The starting design was a 90-residue helical minibinder that laid its first helix along the Bacillaceae flagellar protein FliT, with further contacts from its second and third helices. All structures and binding outcomes described here were computed, and none was measured.

Target sequence: MSPLERFYETTAKLVQVLEGTFDRDEKILLLDKLLAERDVLLKEIKRPDPEEAELAEKVIKLNQKLDTLLAKEKTLIQKDLKDLKNRKEKSDMYQNPYASVSVDGMFYDKRN

Starting design: QDIWNFLSQIRQENAFNQVYIITLAIMLKFKKKMEKAEEEGDEEKLEELEEELEELMEEFEIIQEELKDGDPEAVEKFKKNKKELKALLQ

A model of the two together, with the target as the first chain:
């Protein structure tokens, strides 16, 4: 099995994990493992032969689907990072008289 | 050349995805540790965890900005920090 074929299969597993019903901790562990496998395979892949052109196109389309699914997960990370910055800004609140007022609306647009 | 450029783009995207997933994993682990320290009243441990998390998140932000620009050195920096960050997830 060629490195490009293995890359296609690893990408398909990532899509399956993201479309599946894994709990959050299991999903993260699986995604990390599969992304690390993709990184290794990307180092092994050479310039594709013309005979691999169809497979390369399938990889491109599958990767586009993966990107869409991962963008959804990245939104959750961005929210958590902003929440952590607000915790740091809480330690600076001694110099800001408005610190006790709840900060809202900036983290989430309900429209997506 | 189009296929080769595509693989180059995927390499960059894969690095971005790894950083985001590792960031999520680290944040979830640190939040659980901080909640436990808070429940136990261990203020010294809580402060230690907050400082460690802050340092890690600052490093992540720098790496994410450099990766966004497609800097080859950012990829090498991420690979070095990924080894250290994965050790923290243990």
């Amino acid at each position: 099995m060629s490195p490009l074929e293995r890359f296609y299969e690893t990408t398909a597993k990532l899509v399956q994990v993201l479309e599946g019903t894994f709990d959050r901790d299991e999903k993260i562990l699986l995604l990390d493992k599969l992304l690390a496998e993709r990184d290794v395979l990307l180092k092994e892949i050479k310039r594709p032969d013309p005979e691999e052109a169809e497979l390369a196109e399938k990889v491109i389309k599958l990767n586009q689907k993966l990107d869409t699914l991962l963008a959804k997960e990245k939104t959750l990370i961005q929210k958590d990072l902003k929440d952590l910055k607000n915790r740091k800004e809480k330690s600076d609140m001694y110099q800001n008289p408005y610190a006790s007022v709840s900060v809202d609306g900036m983290f989430y647009d309900k429209r997506n | 050349q189009d296929i080769w450029n595509f693989l180059s783009q995927i390499r960059q995207e894969n690095a971005f995805n790894q950083v985001y997933i590792i960031t999520l994993a680290i944040m979830l682990k640190f939040k659980k540790k901080m909640e436990k320290a808070e429940e136990e009243g261990d203020e010294e441990k809580l402060e230690e965890l907050e400082e460690e998390l802050e340092e890690l998140m600052e490093e992540f932000e720098i790496i994410q900005e450099e990766l966004k620009d497609g800097d080859p050195e950012a990829v090498e920096k991420f690979k070095k920090n990924k080894k250290e960050l994965k050790a923290l997830l243990q």

Each round was compared with the working design, the best so far, and mutations were kept only where stated. Residues are the binder's unless assigned to the target, FliT.

Round 1 introduced E13Q at a first-helix glutamate that hydrogen-bonded to target N63 and lay near target D67. Predicted binding was improved, and the mutation was kept. Q13 packed against target N63, and removing a negative charge beside the aspartate probably relieved repulsion.

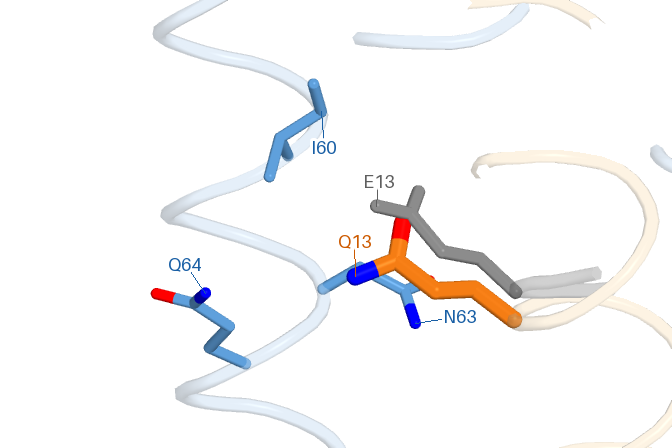
E13Q beside target I60, N63 and Q64, with the old side chain in gray (overlaid on the new pose), the new one in orange and target residues in blue. These views use one predicted model apiece and draw its polar contacts as dashes; the text follows the consensus of the predictions, so the two can differ.

Round 2 combined L24F and L46Q, replacing leucines that touched target I28, E73 and K74, and target K88, respectively. Predicted affinity decreased. F24 additionally reached target L70 and I77, while Q46 kept its partner, so the contacts offered no clear explanation.

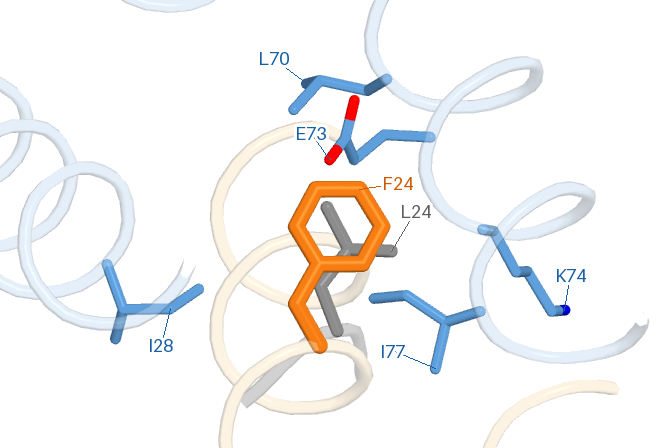
L24F among target I28, L70, E73, K74 and I77.

Round 3 tested Y20N and L28K. Y20 had rested on target L70, A71 and K74, and L28 on target R24 and I28. The pair was predicted to be neutral. N20 hydrogen-bonded to target K74, while K28 brought a positive charge near target R24, effects that may have offset each other.

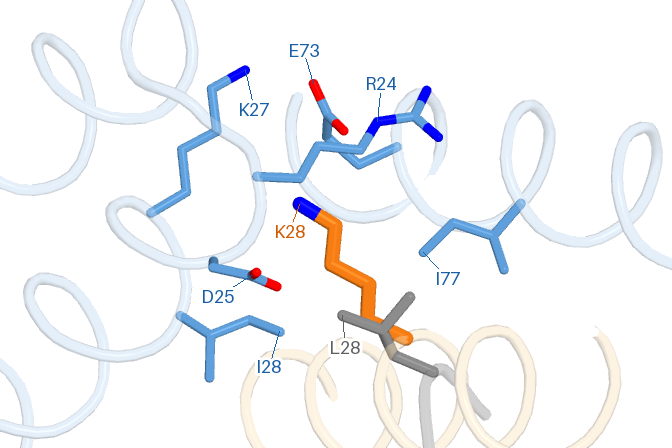
L28K near target R24, I28 and I77.

In round 4, L28I altered the same leucine, and E38Q replaced a glutamate that touched target L84 and formed a salt bridge with target R87. Predicted binding was essentially unchanged. The isoleucine added contact with target I77, and Q38 hydrogen-bonded to the backbone of target L84, perhaps compensating for the lost bridge.

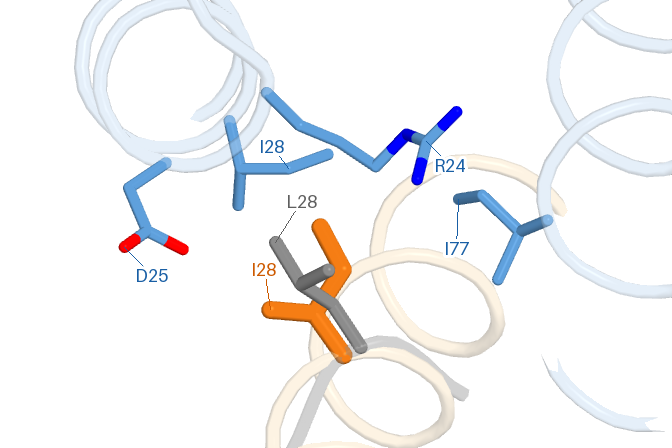
L28I near target R24, D25, I28 and I77.

Round 5 paired N17S with Y20L. N17 had hydrogen-bonded to target R38, N63 and D67 and touched target L66, while Y20 lay against target L70, A71 and K74. Predicted affinity increased, and both mutations were carried forward. S17 retained the bonds to target N63 and D67, and L20 met target D67 and L70. Smaller side chains may have let the helix settle better, as I10 now reached target V59 and I60, but neither mutation was tested alone.

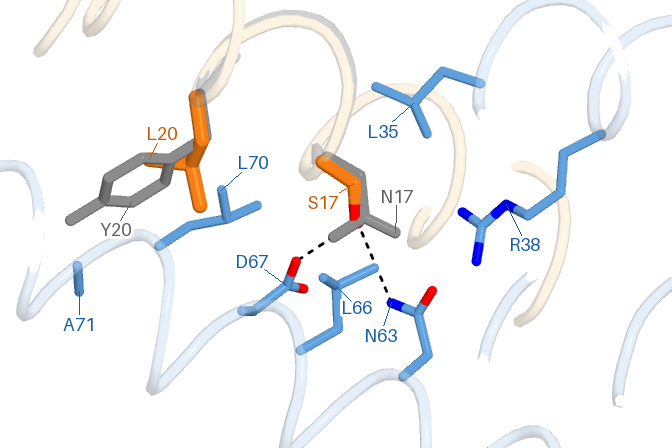
N17S and Y20L with target R38, N63, D67 and L70.

In round 6, F16Y and L20V changed two residues resting on target D67, the leucine also touching target L70. Predicted affinity stayed about level. Y16 remained on target D67 and V20 on target L70, suggesting that a shorter side chain sufficed at position 20.

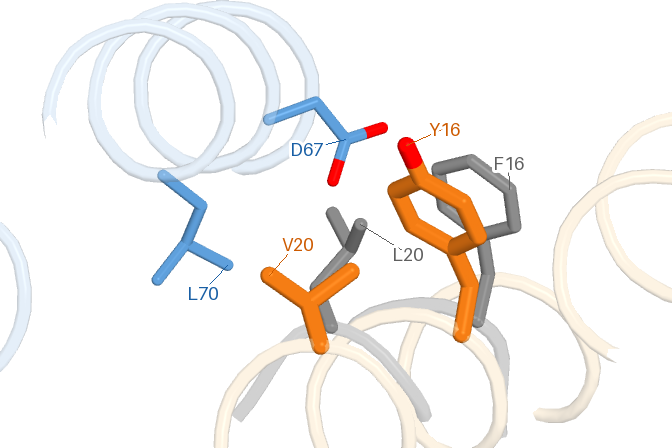
F16Y and L20V beside target D67 and L70.

Round 7 brought W4E and K31F. W4 had leaned on target R47, and K31 on target D80 and L81, close to the like charge of target R24. The calculation showed no clear preference. E4 formed a salt bridge with target R47 and F31 added target L84, apparently an even exchange of interactions.

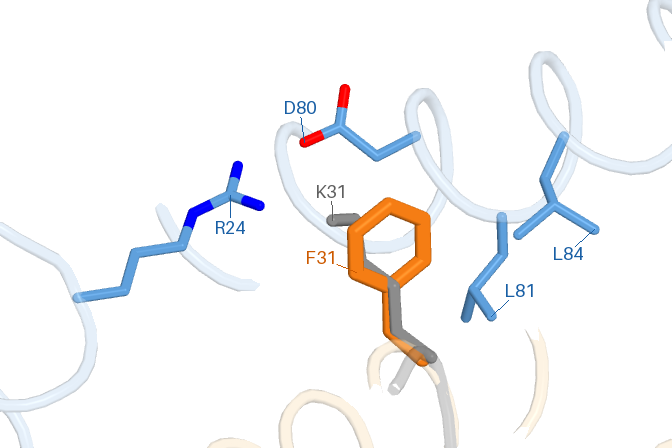
K31F with target R24, D80, L81 and L84.

Round 8 made the single mutation F6Q, at a ring seated among target L4, P48, A56 and I60. Predicted binding was greatly reduced. Of those partners, Q6 retained only target I60. A polar amide was probably a poor substitute for the ring in this hydrophobic patch.

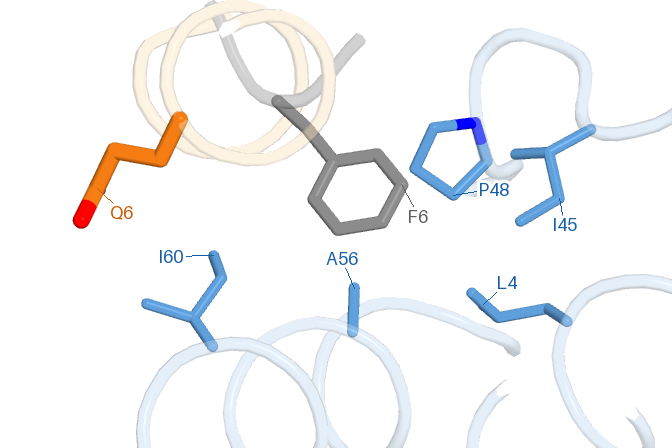
F6Q among target L4, I45, P48, A56 and I60.

Round 9 placed F16K and L20R at the two positions over target D67, where L20 also met target L70. The combination was predicted to be neutral. R20 formed a salt bridge with target D67, but K16 hardly reached that residue and S17 lost its hydrogen bonds, possibly cancelling any gain.

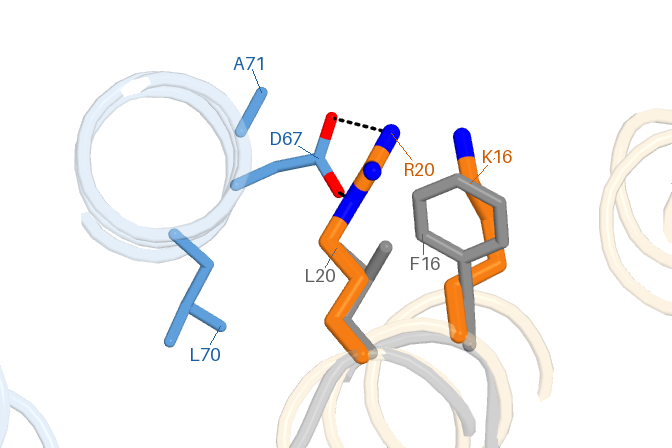
F16K and L20R beside target D67, L70 and A71.

Round 10 changed the second helix with E43Q and M57R. E43 had no persistent partner, and M57 only grazed target K74. The pair was disfavored by the calculation. Q43 touched target K88 and R57 brushed target Q78, sparse contacts that did not account for the decline.

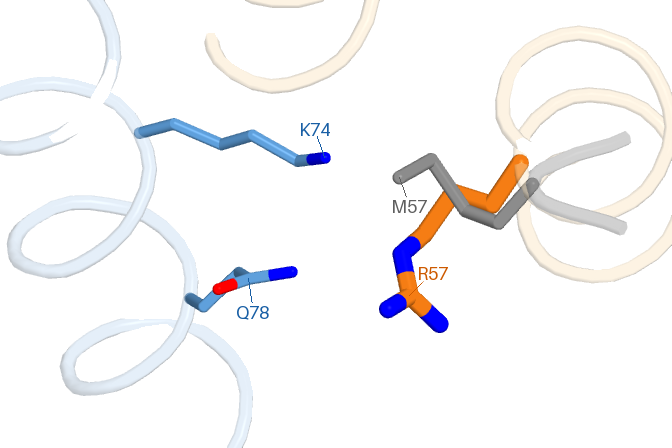
M57R near target K74 and Q78.

In round 11, I3P replaced a residue lying on target R47 and P48, and L28T one touching target R24. Predicted affinity was about the same. P3 made only glancing contact with target R47, and T28 added target I28, suggesting that neither position required a large hydrophobic group.

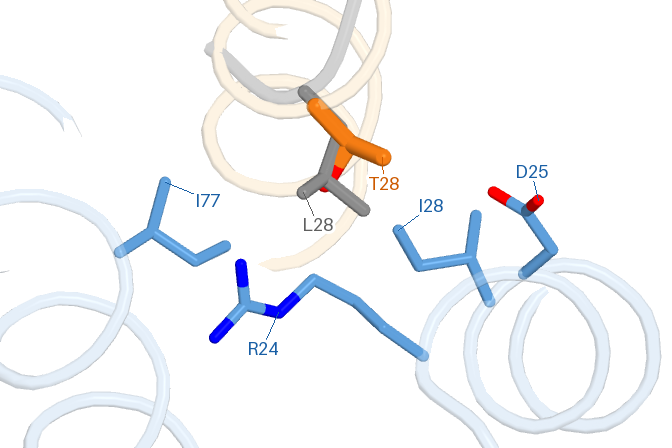
L28T near target R24, D25, I28 and I77.

Round 12 joined F16H with M27A. F16 had touched target D67, and M27 had spanned target K74, I77, Q78 and L81. Predicted affinity was lower. H16 hydrogen-bonded to target D67, whereas A27 scarcely reached target I77 and L81. Alanine may have been too small, although the histidine could also have contributed.

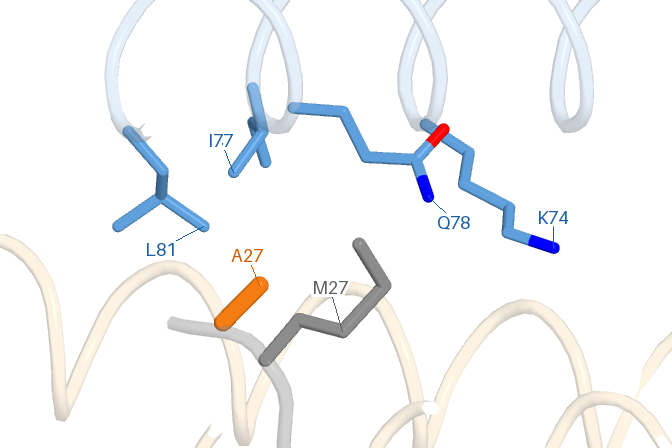
M27A facing target K74, I77, Q78 and L81.

Round 13 tested L28I alone, at the leucine against target R24. Predicted binding was effectively unchanged. The isoleucine also reached target I28 and I77, so extra packing here appeared to matter little.

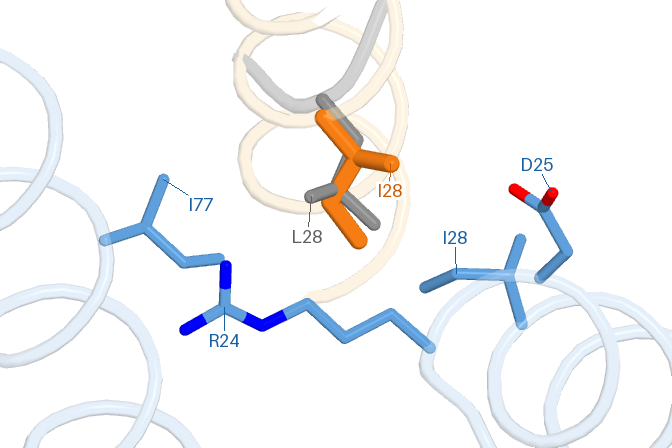
L28I with target R24, D25, I28 and I77.

In round 14, Q18A removed a glutamine that touched target L35 and hydrogen-bonded to target D39. The mutation was predicted to be neutral. A18 still met target L35, and the lost bond may have been worth little more than bonding to water.

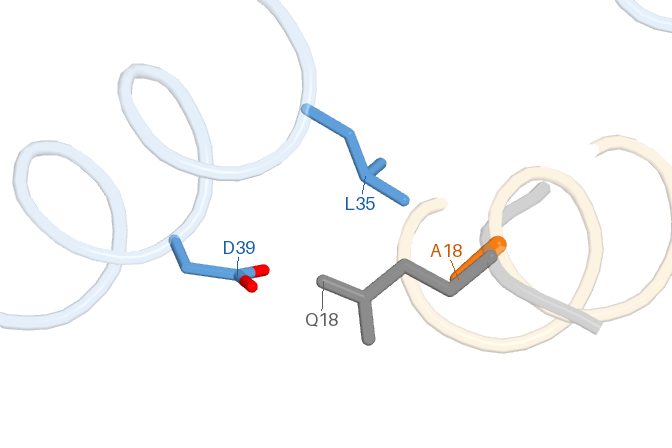
Q18A beside target L35 and D39.

Round 15 combined F6V and L7W. F6 had occupied the patch of target L4, P48, A56 and I60, with L7 on target I45 and K46. Predicted affinity held roughly steady. V6 kept target A56 and I60, while W7 covered target L4, L42, I45 and P48. The tryptophan plausibly supplied hydrophobic packing that the valine gave up.

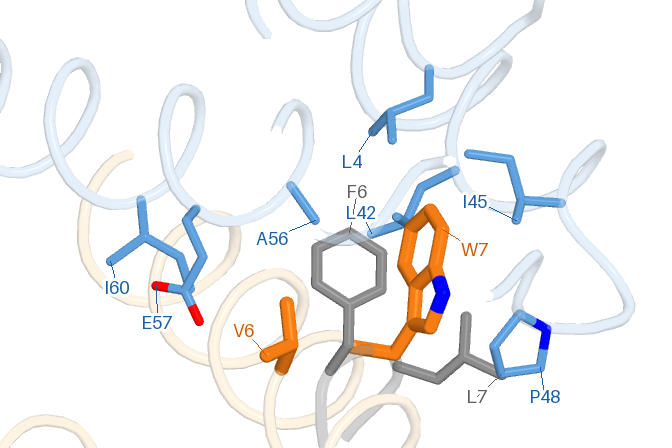
F6V and L7W among target L4, L42, I45, P48, A56 and I60.

Round 16 introduced S17T, at the serine bonded to target N63 and D67, and M27Q, at the methionine across target K74, I77, Q78 and L81. Predicted binding was about the same. T17 preserved both hydrogen bonds and touched target L66, while Q27 met only target I77. The methionine's broad contact thus seemed dispensable, at least alongside threonine.

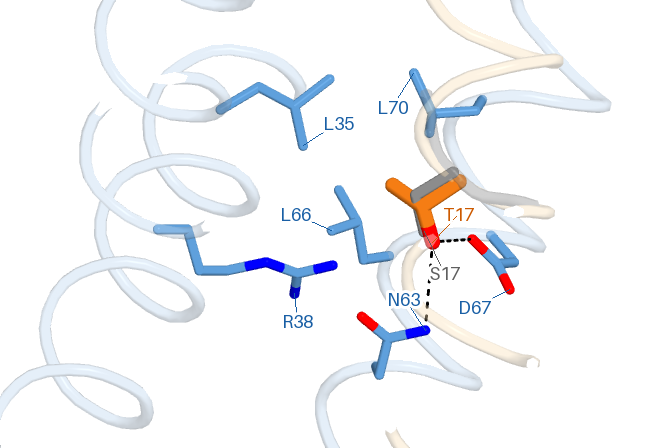
S17T with target N63, L66 and D67.

Round 17 paired I21F, at an isoleucine on target L31, L35 and L70, with M27Q at that same methionine. Predicted affinity was higher, and both mutations entered the working design. F21 lay across target I28, L31, D32 and L35, and Q27 touched target L81. The ring may have filled this largely hydrophobic surface better, though I21F was never tested alone.

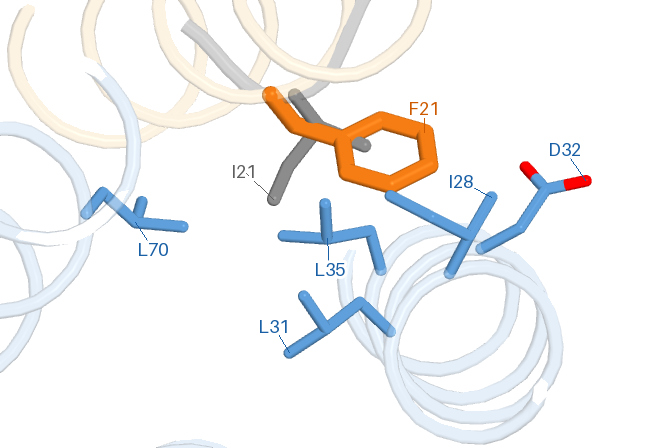
I21F among target I28, L31, D32, L35 and L70.

Round 18 applied I3P alone to the isoleucine resting on target P48. The change was predicted to be neutral. P3 touched target R47 instead, and was probably tolerated because proline fits readily in the first turn of a helix.

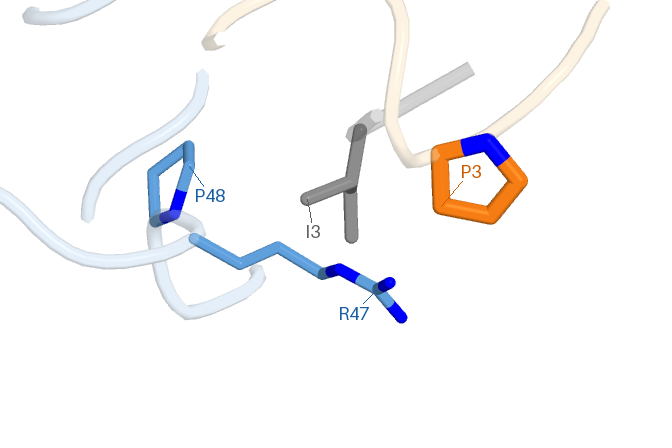
I3P beside target R47 and P48.

The best design overall came from round 17 and carried E13Q, N17S, Y20L, I21F and M27Q. Its interface was modelled with confidence, and its predicted binding was greatly improved over the start.

Final design: QDIWNFLSQIRQQNAFSQVLFITLAIQLKFKKKMEKAEEEGDEEKLEELEEELEELMEEFEIIQEELKDGDPEAVEKFKKNKKELKALLQ

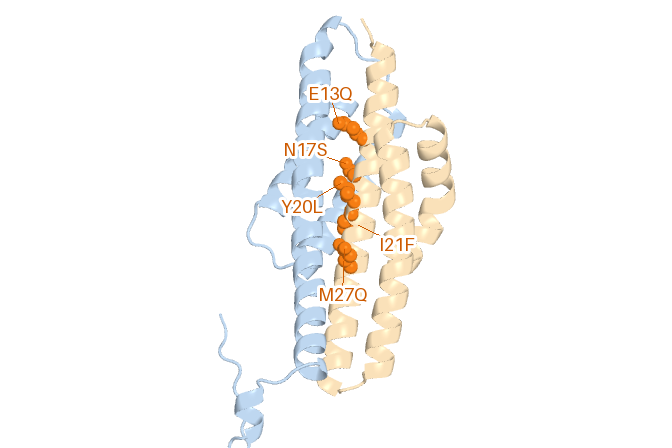
The final complex, with FliT in pale blue, the binder in pale orange and side chains that differ from the start as orange spheres.

Overall, the predictions favored a long first helix presenting hydrophobic side chains to FliT's nonpolar patches. F6 sat among target L4, P48, A56 and I60, I10 on target F7, L42 and V59, F21 on target I28, L31 and L35, and L24 on target L70 and I77. Around target N63 and D67, the favored side chains were neutral and polar, with glutamine at position 13 and serine or threonine at 17, accompanied by leucine at 20. Salt bridges flanked this core, but new ones brought no net predicted gain in the combinations tried, and positions 3, 18 and 28 tolerated substitution.

The calculations argued most strongly against replacing the ring at position 6 with a polar side chain, and they also disfavored a negative charge at position 13 beside target D67. L24F with L46Q, E43Q with M57R, and F16H with M27A were likewise predicted to be deleterious, although only as pairs.